Editing a nanobody against a putative Wolbachia toxin

The starting design is a nanobody (VHH) modelled against a putative addiction module toxin from an unclassified Wolbachia, possibly just one domain of that protein. All structures and outcomes here come from computer prediction, and none has been confirmed by experiment.

Target: MEPKEYKIKFLESVDKKDLPRIPKKERETIKKAIAERLKTDPANRGEALRYGLKGYRRLKVGKCRVVYQINVIQYLVTVVSIKYRKDVYKKKIKSV

Starting nanobody: EVQLVESGGGLVQAGGSLRLSCVASGIIVKDHAMAWYRQPPGNERDWVATIVDDILNYADSVKGRFTVSRDNAKNTLYLQMNSLEPEDTATYYCWDVSDDIWGQGTLVTVSS

The two are predicted to dock like this:
Amino acid sequence: MEPKEYKIKFLESVDKKDLPRIPKKERETIKKAIAERLKTDPANRGEALRYGLKGYRRLKVGKCRVVYQINVIQYLVTVVSIKYRKDVYKKKIKSV
Amino acid sequence: EVQLVESGGGLVQAGGSLRLSCVASGIIVKDHAMAWYRQPPGNERDWVATIVDDILNYADSVKGRFTVSRDNAKNTLYLQMNSLEPEDTATYYCWDVSDDIWGQGTLVTVSS
């Protein structure tokens, strides 16, 4: 039995904000890793989000946290977030 | 810097209506995965609704009573709450799922 393959879509904010913050030489590697790991059986990859957001999961890819939504009817995975951990700390901390 | 500011909460009698606003800065709301959550007193945060790529999803407990909408010109997400019940009493939060940023919340109290 062939596994169903999902189409991978990146939300507008990921393409325009998240990916440009990742070093250029890593962007294609991370996108390929996301696509390869999620094209089959995305519901069993990663872990559920905190607070029970149904149909959403997160996956660690290198130094990034990836959040994605699964549409099992249309076989579509939408990547809604790719965050580098240090960018999160950098934005939260203001020192005087 | 991303900021979300909720407003529109207050005291309302059962059967009443409220509209909550979530004004965003530092993002373009239509390009993000956005959600409404609520935290009843003494309980964990519960999912209410999500809007992603103009697709709306609602928790079963609020379907038919709550409606999410967005005003792109004002960069604002709305939650219209109708037929309110005492169990809808909670602090309501706007969540930018894409950035994992929460607002500070707005309190809704529904009296019988």

Numbering runs sequentially along each chain, with no antibody scheme. In CDR1, the binder's D31 and H32 lie against the target helix at E12 and S13, while A33 rests on the target strand at V80. In CDR2, D53 forms a salt bridge with target K9. In CDR3, S98 hydrogen bonds to target V80 and S81, and D99 pairs with target K83. The binder's V97 and framework residues Y37, R45, W47 and W102 gather around the target loop carrying Y51 and L53.

Every edit is in the binder, and each mutant is compared with the template, meaning the best design so far.

1. D53→S in CDR2 and D99→N in CDR3 are together disfavored by the calculation. The salt bridges to target K9 and K83 give way to glancing contacts, and the binder's D31 and H32 lose some of their hold on the helix. New contacts elsewhere, including a bridge from D31 to target K17, do not compensate. Lost charge pairing is a plausible cause, though the edits cannot be separated. The starting design remains the template.

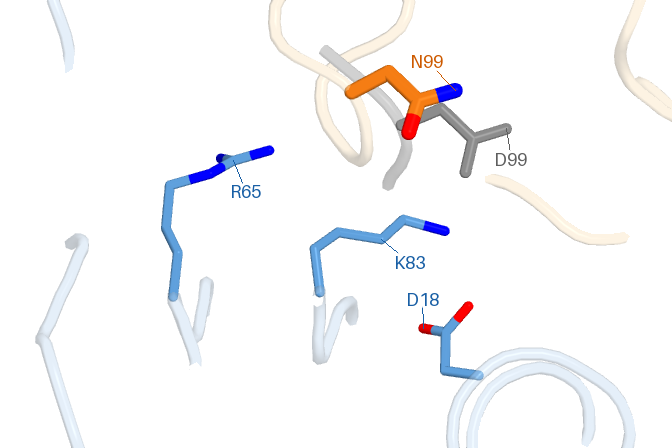
D99→N beside target D18, R65 and K83, with the old side chain in gray, the new one in orange and target residues in blue. These views use one predicted model apiece and draw its polar contacts as dashes; only those that persist from model to model count as bonds in the text.

2. With V97→I in CDR3, the modelled interface improves. Both side chains pack against target L53. Isoleucine keeps valine's branched, nonpolar shape and adds a carbon, so it probably fills this hydrophobic spot more snugly. I97 joins the template.

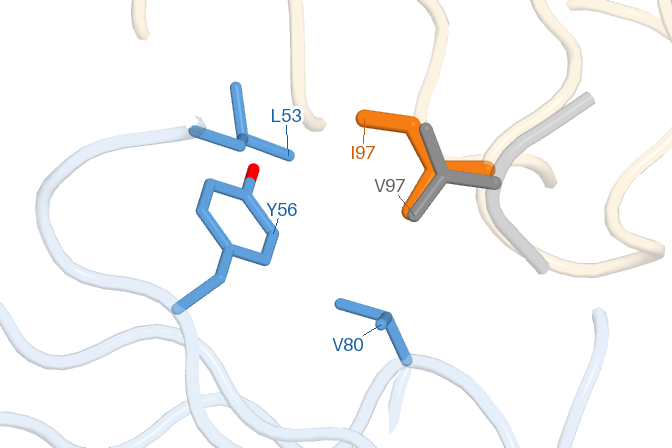
V97→I with target L53, Y56 and V80.

3. D31→E in CDR1 leaves the prediction essentially unchanged. Glutamate keeps the backbone hydrogen bonds with target S13 and the salt bridge to K16 that aspartate makes in the current template. It adds packing on target K16 but also brings its charge close to E12, and these effects may cancel. D31 stays.

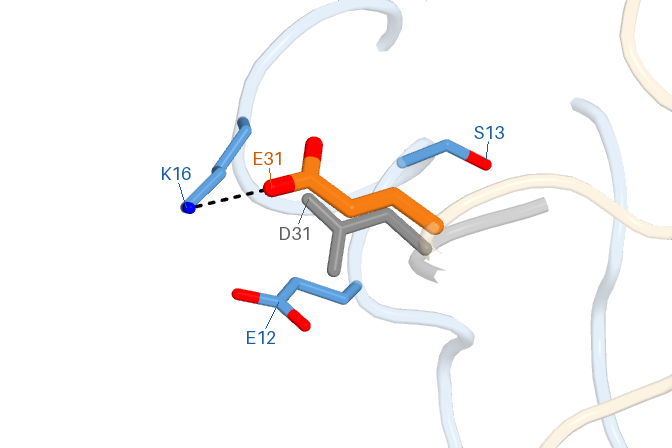
D31→E with target E12, S13 and K16.

4. G26→R in CDR1 and L56→P in CDR2 are jointly favored by the calculation. G26 only grazes target K17, R26 has no consistent partner, and the binder's position 56 makes no stable contact before or after. The contacts therefore do not explain the gain. An effect on loop shape is conceivable, but neither edit can be credited alone. Both are carried forward.

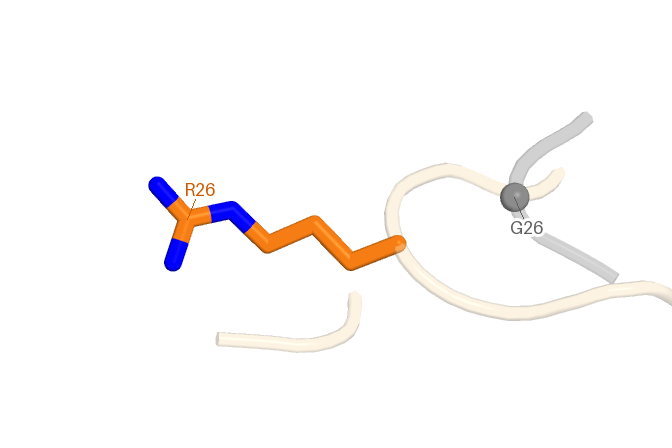
G26→R, with no target residue near enough to be drawn.

5. With I27→V and A33→G, both in CDR1, the modelled interface deteriorates. V27 loses a faint contact with target K17, and G33 only brushes L11 and V80, where alanine packed on V80. The binder's K30 and D31 also end up near like charges, target K16 and E12 respectively. Removing alanine's methyl group may loosen the fit, although either edit could be responsible. Neither is kept.

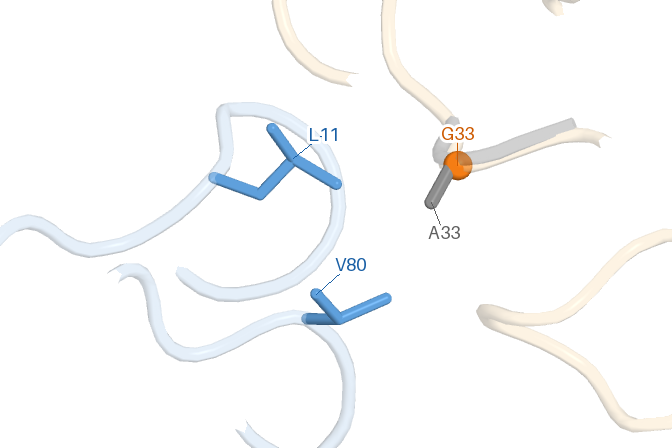
A33→G with target L11 and V80.

6. D31→M in CDR1 plus W95→F in CDR3 is strongly disfavored by the calculation. In the template, D31 holds the target helix at E12 and S13, while W95 packs against target L49, Y51 and L53. Neither replacement keeps a stable contact, the binder shifts, and its Y37 loses a hydrogen bond to the backbone of target Y51. Two separate parts of the interface are disturbed at once, so the blame cannot be divided. The template stands.

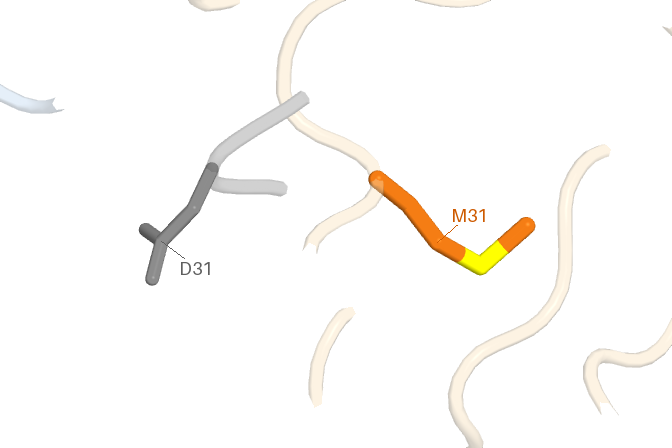
D31→M, with the old binder laid onto the new pose and no target residue close enough to draw.

7. Combining D53→G in CDR2 with D99→T in CDR3 makes the modelled interface deteriorate sharply. The salt bridges to target K9 and K83 disappear, leaving G53 skimming target L11 and T99 with a backbone hydrogen bond to K83. As in mutant 1, neutralizing both acids relieves the repulsion from target D18 yet loses overall, which suggests that at least one of the lysine pairings matters. Both aspartates stay.

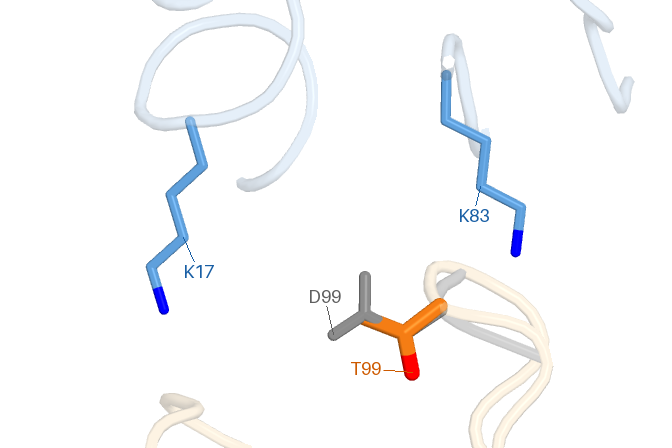
D99→T with target K17 and K83.

8. S98→K in CDR3 is heavily disfavored by the calculation. Lysine gains a salt bridge to target D18 and keeps the backbone bond to S81, but serine's hydrogen bond to the V80 backbone is gone. The binder shifts, and its D31 loses packing and a backbone bond at the helix. The long side chain probably needs more room than this spot offers. S98 is retained.

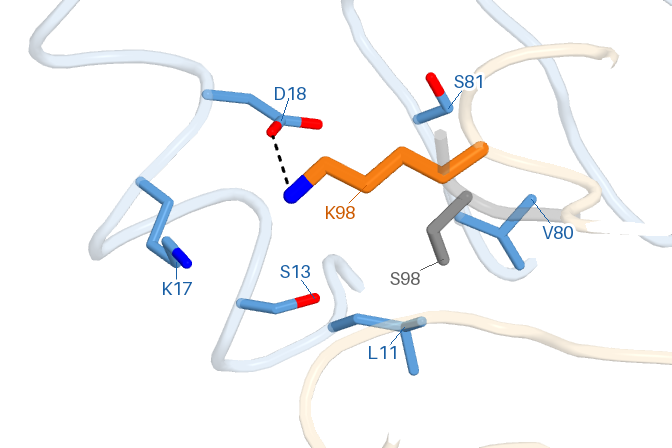
S98→K among target L11, S13, K17, D18, V80 and S81.

9. With D31→Y and A33→F in CDR1, the modelled interface deteriorates severely. The prediction no longer settles on a reliable placement, so there are no new contacts to interpret. The original residues sit directly against target E12, S13 and V80, and one or both aromatic rings may simply be too large. The pair is dropped.

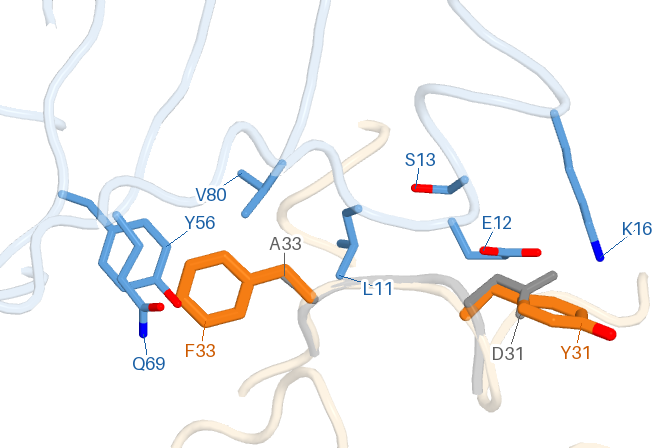
D31→Y and A33→F laid onto the template's pose, near target L11, E12, S13, K16, Y56, Q69 and V80.

10. V52→Q in CDR2 is favored by the calculation. Valine only just reaches target L11, Y56 and Q69, whereas glutamine hydrogen bonds to Y56 and Q69 and packs against Y56. Its extra length and amide tip, which can both donate and accept hydrogen bonds, appear well matched to these polar strand residues. Q52 enters the template.

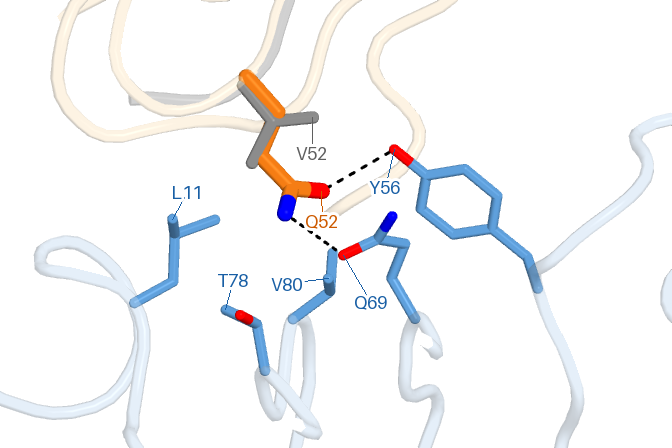
V52→Q with target L11, Y56, Q69, T78 and V80.

11. D99→E in CDR3 makes no real difference to the modelled interface. In this template, aspartate bridges to both target K17 and K83. Glutamate keeps only the K83 pairing and remains close to target D18. Either acid seems adequate, and the K17 bridge looks dispensable. D99 remains.

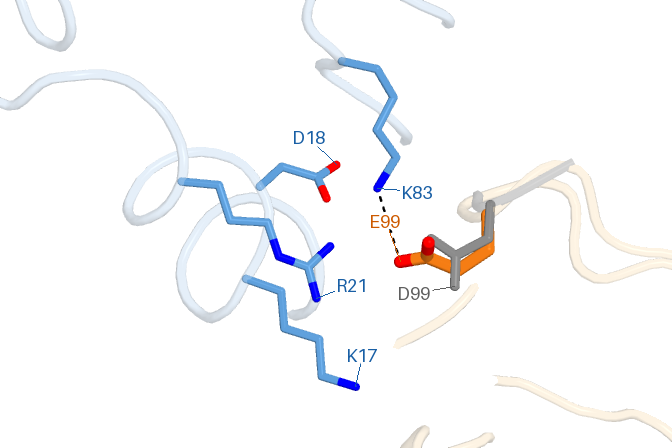
D99→E with target K17, D18, R21 and K83.

12. For D100→W in CDR3, the modelled interface deteriorates. Aspartate makes only marginal contact with target R65, while tryptophan packs on L49, R58 and V67. That added packing does not account for a loss. Perhaps an acid suits these arginine-bearing surroundings better, or the ring is awkward to accommodate. The edit is not kept.

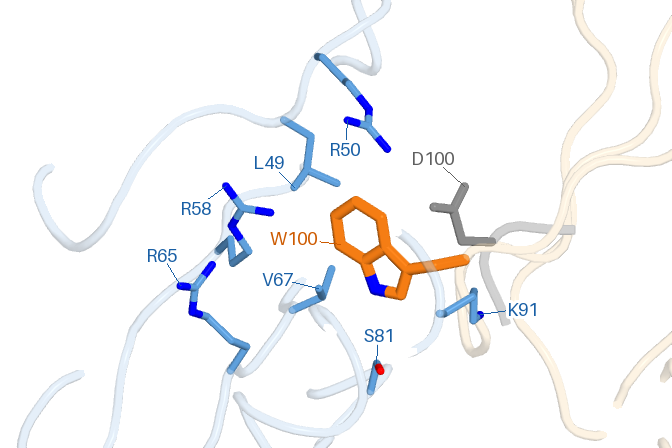
D100→W among target L49, R50, R58, R65, V67, S81 and K91.

13. S98→N in CDR3 is strongly disfavored by the calculation. Asparagine preserves the hydrogen bonds to target V80 and S81 and adds one to S13. However, the binder's D31 loses its packing on E12 and S13 and a backbone bond to S13, just as with lysine at 98. Even a modest enlargement here seems to push CDR1 away from the helix. Serine stays.

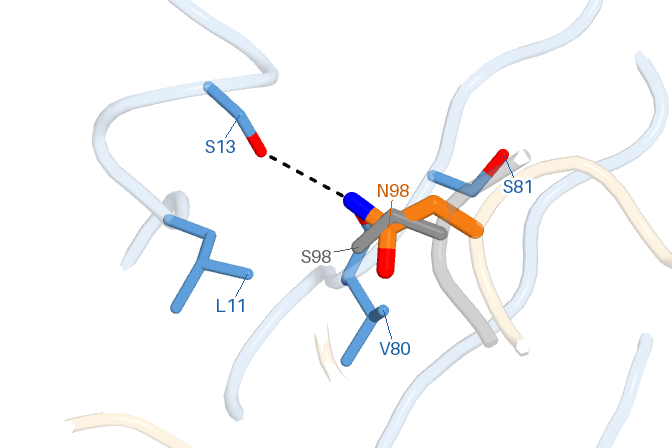
S98→N with target L11, S13, V80 and S81.

14. When A33→L in CDR1 is paired with T50→I in CDR2, the modelled interface deteriorates markedly. L33 still packs on target V80 and now reaches Y56, which the binder's position 50 touches before and after. Yet the pose moves, and the binder's D31 and H32 lose contacts with the helix. Crowding around target Y56 is a reasonable guess, with neither edit isolated. The template is unchanged.

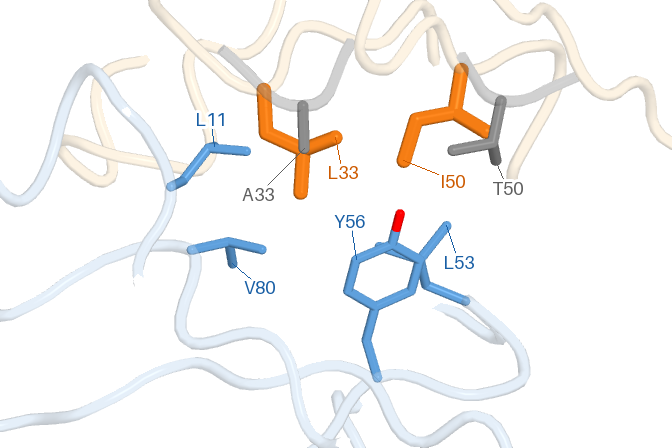
A33→L with target L11, L53, Y56 and V80.

15. H32→Y in CDR1 is disfavored by the calculation. Both rings pack on target S13, but elsewhere the binder's Q52 loses its packing on target Y56 and D99 loses its bridge to K17. The larger ring may nudge the neighboring loops, although the local contact offers no clear explanation. H32 is kept.

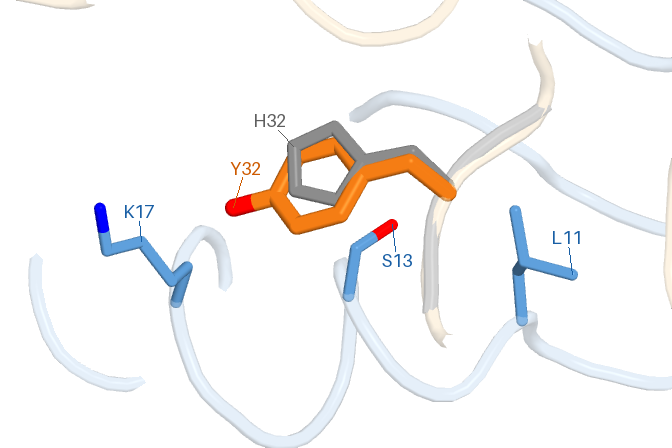
H32→Y with target L11, S13 and K17.

16. With S98→F in CDR3, the modelled interface deteriorates drastically. No dependable pose emerges. Phenylalanine lacks the hydroxyl that serine offers the backbone of target V80, and it is far bulkier. Together with the lysine and asparagine results, this points to a tight size limit. The edit is discarded.

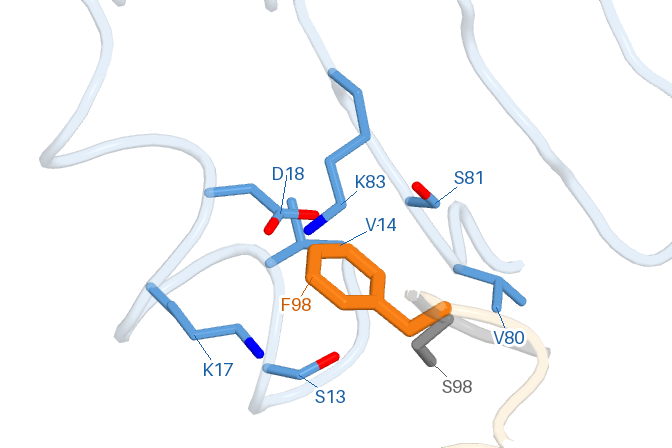
S98→F laid onto the template's pose, among target S13, V14, K17, D18, V80, S81 and K83.

The best design overall is mutant 10, carrying G26→R, V52→Q, L56→P and V97→I. The calculation favors it strongly over the start and predicts its interface with confidence.

Final nanobody: EVQLVESGGGLVQAGGSLRLSCVASRIIVKDHAMAWYRQPPGNERDWVATIQDDIPNYADSVKGRFTVSRDNAKNTLYLQMNSLEPEDTATYYCWDISDDIWGQGTLVTVSS

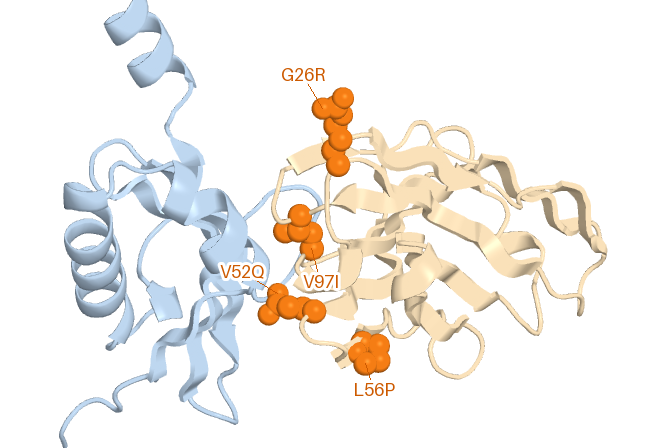
The whole final complex, with the target in pale blue, the binder in pale orange and side chains that differ from the start as orange spheres.

For this target, the predictions favor a binder that covers the Y51 and L53 loop with aromatic and nonpolar side chains, here Y37, W47, W95, I97 and W102, with isoleucine preferred to valine at 97. They favor glutamine at binder position 52 to hydrogen bond with target Y56 and Q69, and a small serine at 98 against target V80 and S81. Acids at binder positions 53 and 99 complement target K9 and K83, although their removal is only tested jointly. Along the E12 and S13 helix, the binder does best with either acid at 31 and histidine at 32, next to an alanine at 33 that packs on target V80. R26 and P56 help as a pair, for reasons the contacts leave open.

The predictions argue against enlarging binder residues 32 or 98, placing tryptophan at 100, or neutralizing 53 and 99 together. Changes at 33 and 95 also deserve caution, though each comes with a second edit. Above all, avoid buying a new local contact at the cost of CDR1's hold on the target helix, a trade the calculation repeatedly disfavors.